Student: The target is an antitoxin Xre/MbcA/ParS-like toxin-binding domain-containing protein from Tersicoccus: MTVPAAPDGGATTEAMLAATRRTVDAIEALGAAARALRVPASPELARAVQHTENRWRRLDEEFGLLTAAEAGIRMGSRNDRAARTRVSSARDSLLGVRRGGRNFYPGFQFDDDGRPRPAVVRLLGTARSIDVTDETLALWLVAPAEALHGRRPVDLLDDADDVDRVEQALISRFGVRW

The starting binder is: MKLSKEQLKEFGEEIVQIFKAESKDFDSSDFEIDIDFFSDKEGSVIQGTVKVNGETYNFYIEFPN

A model of the two together, with the target as the first chain:
């Protein structure tokens, strides 16, 4: 569903960038800051937003949400600038999520040597080909899935047959829009 | 919690209203939102993209079971 924005009130580029950040942050904070909301949120939506924020926190606690610099250093870059350049150049192969106006890279996608895990790169390509956002994929990978008999996709990425099953589960869950 | 198609659309409209309120400084050519709904027996999810000033931002909302 595509919705046109409200008419421009003469905002500058800097003000428009700030408004964009507030818009994205408002969705992420709706359940946590109900009194601060400028638009009323239904109790059901507020609970869903808070639930989703809890999911991001648990992902961060278990696997880390690495900044671009942290991810690039993990991948072998010598300093923050080189790290950010490496990550930017590798964006087609890296699962990146945007939160609070910054890009983060879930730690589960890197092996012990800091290399992107081929199974994650494969699943990322599949998800993007069916218009599943990187954020949707990241949270799905760390949650128990009924199609996987209560196991999490992220725990099944070391065996080729299991990766095939994870890919099929991904397509089954998200390949058909409601 | 599995939501009906009608319930998901209502939440989608609420999300649109939130973005419109926060984006009142943009004209219509600088702001677009696209929303997808996924719902099955495992639960209901809303994902979407917001294009603002040529940049795309993704969001995800999962309804608890």

Tutor: All structures and binding outcomes here are computed predictions, not measurements.

Student: In the binder, loop residue Phe26 rests on the target's Met16 and Thr20, strand residue Gln47 hydrogen-bonds to its Asp131, Thr133 and Thr136, and Phe63 meets its Leu45 and Ala48. Does predicted binding survive Phe26His, Gln47Lys and Phe63Tyr intact?

Tutor: No, it weakens sharply. Tyr63 keeps its partners, but the binder shifts, His26 finds no stable contact and Lys47 only grazes Thr136. Lost packing and hydrogen bonds may both matter.

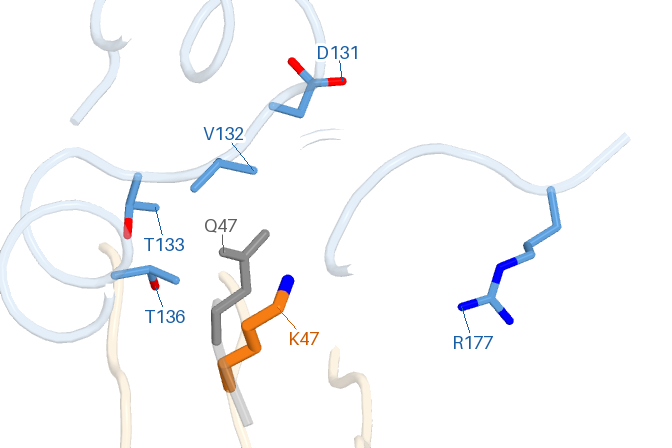
Gln47Lys near target Asp131, Thr133 and Thr136, with the old side chain gray, the new one orange and target residues blue. Dashes in these pictures mark polar contacts in a single prediction; the text goes by what most predictions agree on, which may be fewer bonds.

Student: On the binder's third strand, Asn58 touches target Thr133 and Glu135, while Glu62 bonds to His51 and Thr52 and forms a salt bridge with Arg55. True or false: Gln47Val, Asn58Ser and Glu62Gln make a weaker binder.

Tutor: True, it is predicted to be weaker. Ser58 keeps both partners, but Gln62 trades the salt bridge for a hydrogen bond, and valine cannot reproduce Gln47's polar network. Either loss could contribute.

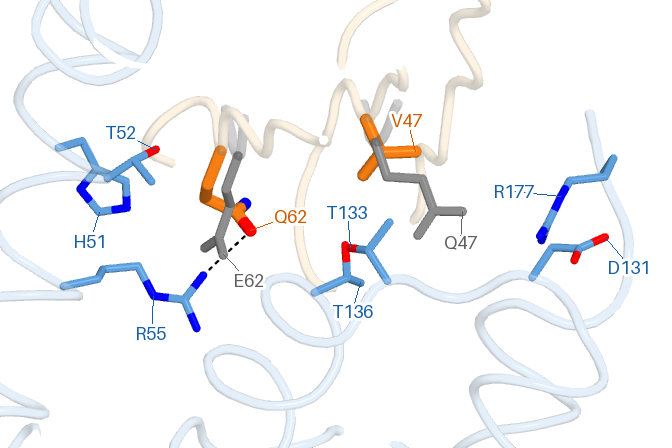
Glu62Gln and Gln47Val near target His51, Arg55, Thr133 and Thr136.

Student: Asp36, on the binder's first strand, forms a salt bridge with target Arg177. How should Asp36Lys rank against the starting design?

Tutor: Above it in predicted binding, so it becomes the working design. Lys36 lies against target Asp131 and Arg177, and the binder shifts, its helix gaining contacts with Val24, Arg38 and Trp178. Placing like charges together hardly explains the gain; the repositioning might.

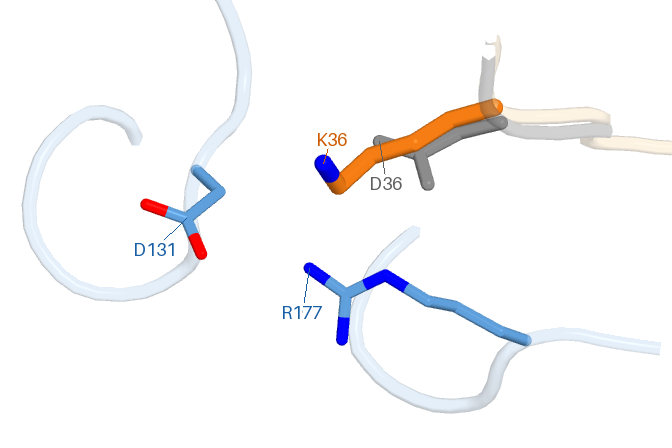
Asp36Lys beside target Asp131 and Arg177.

Student: The binder's helical Phe19 sits against target Thr23, Val24 and Ile27, and its loop residue Glu42 against Ala145 and Glu146. Do Phe19Tyr, Glu42Arg and Gln47Ile hurt or help?

Tutor: They hurt predicted binding badly. The binder moves, Tyr19 leaves its patch, Arg42 reaches target Pro144, and Ile47 meets Thr136 and Phe174 without hydrogen bonds. No single substitution can take the blame.

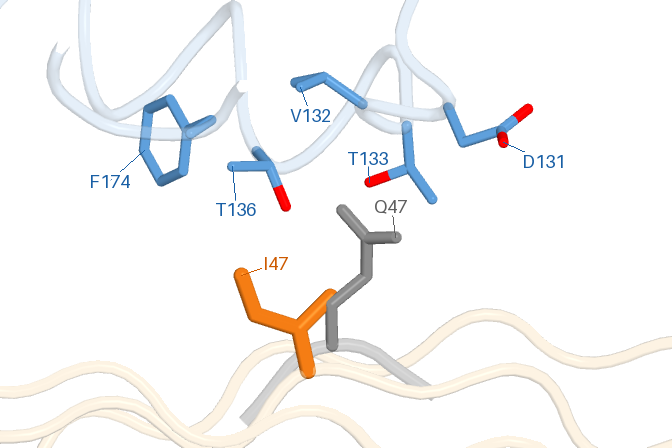
Gln47Ile near target Asp131, Thr133, Thr136 and Phe174.

Student: Glu22, in the binder's helix, touches target Thr23, Leu37 and Arg38, hydrogen-bonding to Arg38's backbone. Can Glu22Ile out-bind the working design?

Tutor: No, it falls short in the prediction. Ile22 retains only Thr23, and binder Ala21 also loses its bond to Arg38. That target loop seems to need a polar partner here.

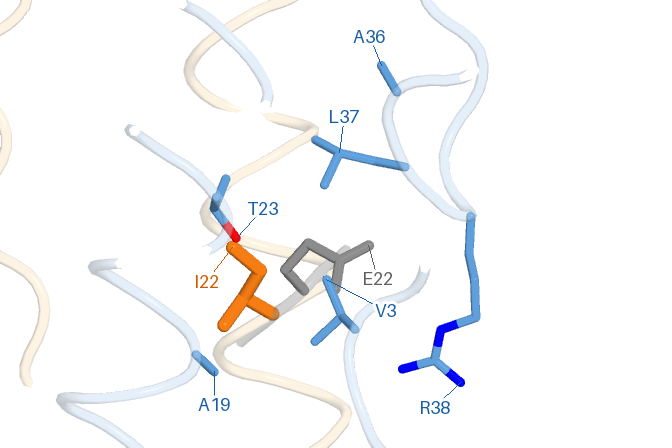
Glu22Ile near target Thr23, Leu37 and Arg38.

Student: The binder's loop residue Lys41 forms a salt bridge with target Glu146. Does binding survive Lys41Glu?

Tutor: Yes, it is predicted to stay about the same, and the working design stands. Glu41 faces a like charge, but binder Glu42 regains a salt bridge with target Arg173, perhaps compensating.

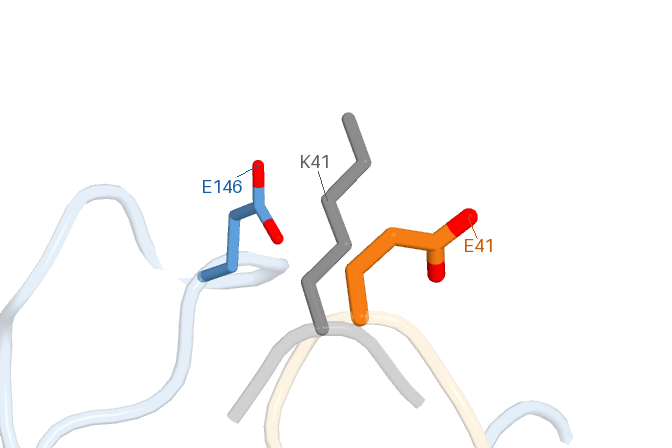
Lys41Glu beside target Glu146.

Student: Ile18, in the binder's helix, nestles against target Leu37, Val39 and Ala41. True or false: Ile18Arg weakens binding.

Tutor: True, according to the prediction. Arg18 hydrogen-bonds to the backbone of target Val39 and Pro40, but loses Leu37, and binder Ala21 lets go of Arg38 and Val39. Hydrophobic fit apparently outweighs the added bonds.

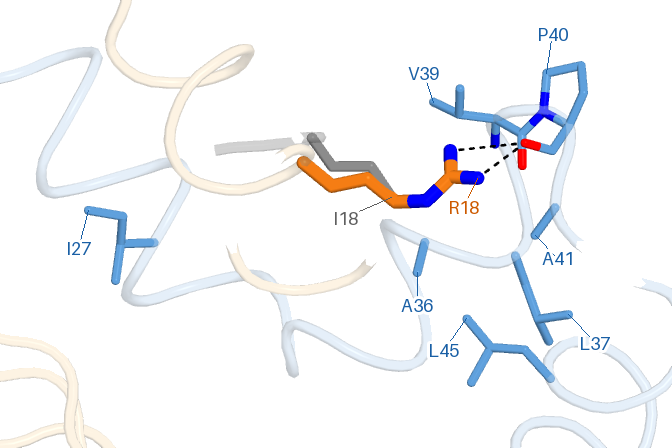
Ile18Arg near target Leu37, Val39, Pro40 and Ala41.

Student: The binder's helical Phe11 covers target Glu44 and Leu45, Lys41 pairs with Glu146, and Phe63 touches Ala48. Where does Phe11Gln with Lys41Ile and Phe63Ala rank?

Tutor: Far below the working design in predicted binding. All three new residues only brush those partners. Since position 41 tolerated charge reversal, losing the two rings is the likelier cause.

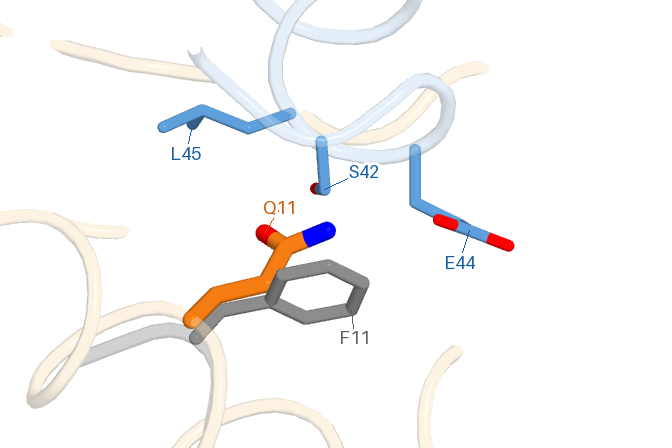
Phe11Gln near target Glu44 and Leu45.

Student: Phe37, on the binder's first strand, leans on target Trp178. Does Phe37Gly hurt or help?

Tutor: Neither, as modelled, so Phe37 stays. Glycine scarcely reaches Trp178, but binder Ile35 now touches it, possibly covering the loss.

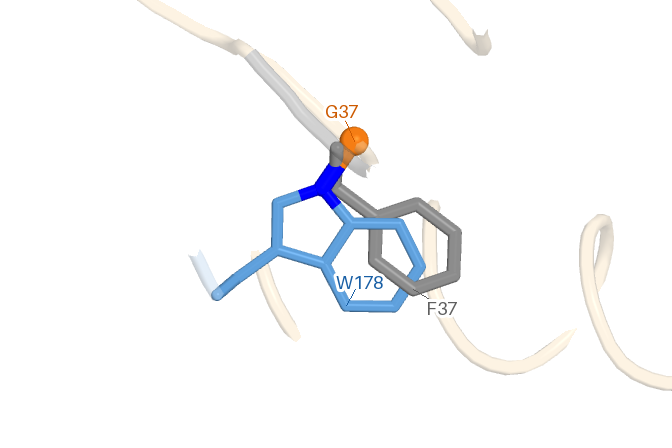
Phe37Gly beside target Trp178.

Student: Binder Glu22 holds the target's Arg38 loop, Phe26 now touches Thr12, Ala15 and Met16, and loop residue Asn53 bonds to Thr13. Can Glu22Ile with Phe26Arg and Asn53Asp out-bind the working design?

Tutor: No, this candidate is predicted to fall short. The binder shifts, Ile22 lacks the Arg38 bond, Arg26 moves to target Thr23 and Asp53 bonds to Thr20. Glu22Ile was unfavorable alone, so the others' effects remain unclear.

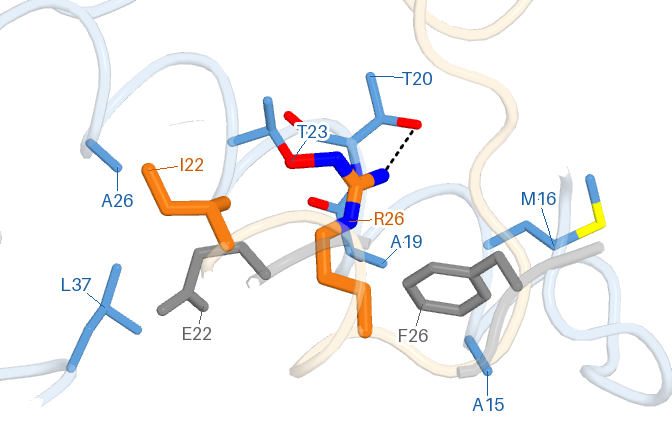
Glu22Ile and Phe26Arg near target Met16, Thr23 and Leu37.

Student: The binder's loop residue Lys24 lies by target Arg38, Lys36 by Asp131 and Arg177, and Glu62 bonds to His51, Thr52 and Arg55. Does binding survive Lys24Arg, Lys36Glu and Glu62Pro?

Tutor: No, predicted binding drops steeply, and no reliable placement emerges, so contacts cannot explain it. Proline is a suspect, since it has neither an acidic group nor a backbone NH and suits strands poorly.

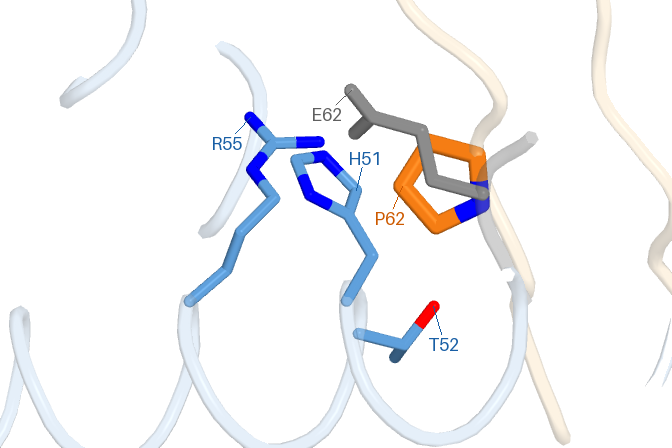
Glu62Pro with target His51, Thr52 and Arg55.

Student: On the binder's strands, Phe38 touches target Phe174, Asn58 bonds to Glu135, and Tyr60 lies among Thr52, Glu135, Thr136 and Leu139. True or false: Phe38His, Asn58Asp and Tyr60Lys weaken binding.

Tutor: True, the predicted loss is large. The binder shifts, His38 and Lys60 have no lasting contacts, and Asp58 leaves Glu135. Lost aromatic packing and repulsion between acids are both plausible.

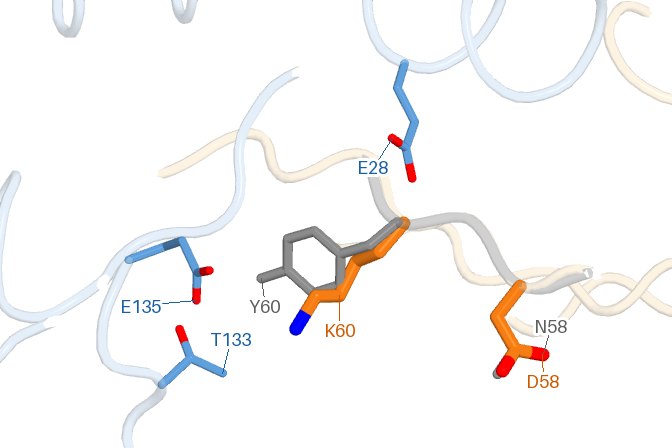
Tyr60Lys and Asn58Asp near target Glu28, Thr133 and Glu135, with the old binder laid onto the new pose.

Student: Binder Phe38 meets target Phe174, Glu42 touches Ala145 and Glu146, and Val45, on the second strand, just reaches Arg173. How does Phe38Ile with Glu42Asp and Val45Phe rank?

Tutor: Higher in predicted binding, making it the new working design. Ile38 contacts target Arg173, Phe174, Arg177 and Trp178, Phe45 contacts Thr136, Phe174 and Trp178, and Asp42 keeps its neighbors. Fuller packing around the target's C-terminus probably helps, though no substitution is isolated.

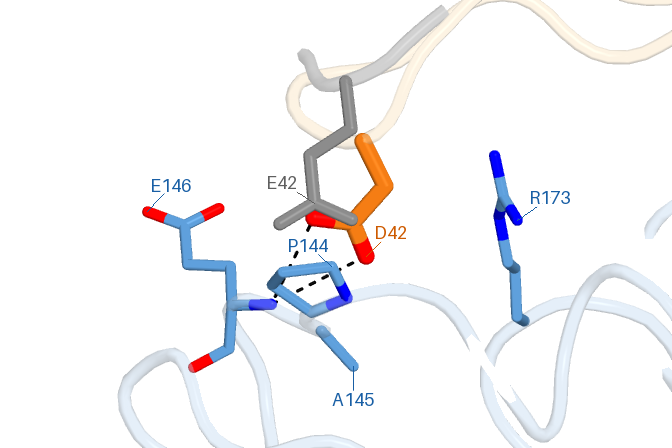
Glu42Asp near target Ala145, Glu146 and Arg173.

Student: Binder Phe11 now touches only target Glu44. Does Phe11Tyr hurt or help?

Tutor: Neither; predicted binding barely moves, and Phe11 stays. Tyrosine keeps that contact, suggesting either ring serves.

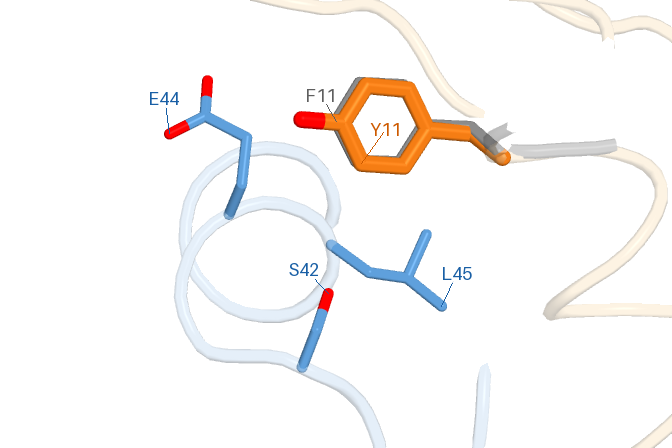
Phe11Tyr near target Glu44 and Leu45.

Student: Binder Glu22 still touches target Thr23, Leu37 and Arg38. Can Glu22Ile out-bind this working design?

Tutor: No, it is again predicted to fall short. Ile22 meets target Ala19 and Thr23, while the bonds to Arg38 vanish and binder Ile18 loses Leu37 and Ala41. The grip on that loop appears to loosen.

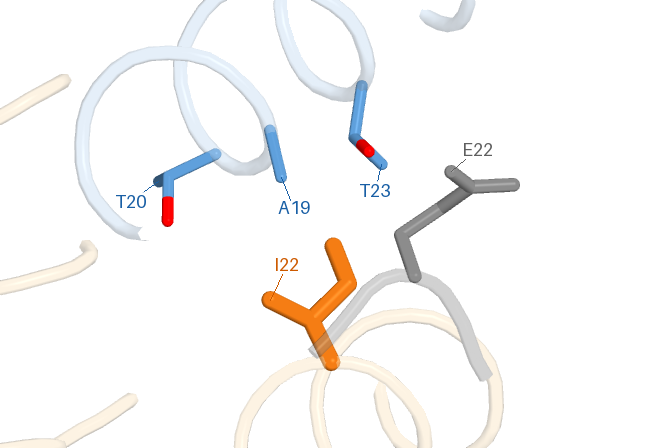
Glu22Ile near target Ala19, Thr20 and Thr23, with the old binder laid onto the new pose.

Student: Which design is best overall?

Tutor: The strongest predicted binder carries Asp36Lys, Phe38Ile, Glu42Asp and Val45Phe: MKLSKEQLKEFGEEIVQIFKAESKDFDSSDFEIDIKFISDKDGSFIQGTVKVNGETYNFYIEFPN

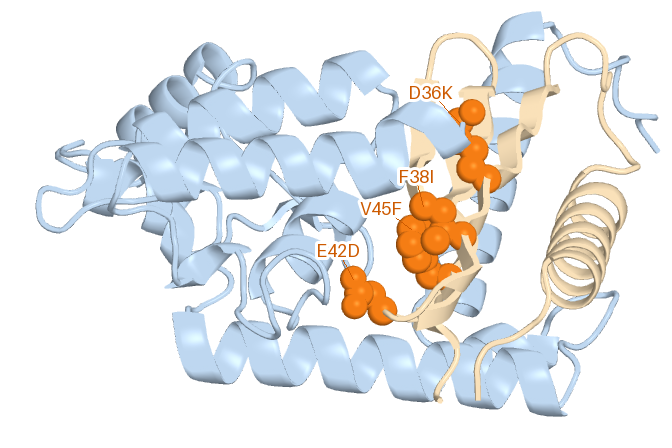
The final complex, with the target pale blue, the binder pale orange and side chains that differ from the start as orange spheres.

Student: What does this target want from a binder?

Tutor: The predictions favor hydrophobic Ile18 and acidic Glu22 against the target's loop from Leu37 to Ala41, and Lys36 over aspartate. Avoid arginine at 18 and isoleucine at 22.

From combined substitutions, and so less certainly, they favor nonpolar binder residues at 38 and 45 against target Phe174 and Trp178, and rings at 11, 19, 26, 60 and 63 against its helices. They also favor binder Gln47 hydrogen-bonding around target Thr133 and Glu62 pairing with Arg55, so avoid stripping those polar groups or putting proline at 62. Binder positions 37 and 41 appear more forgiving.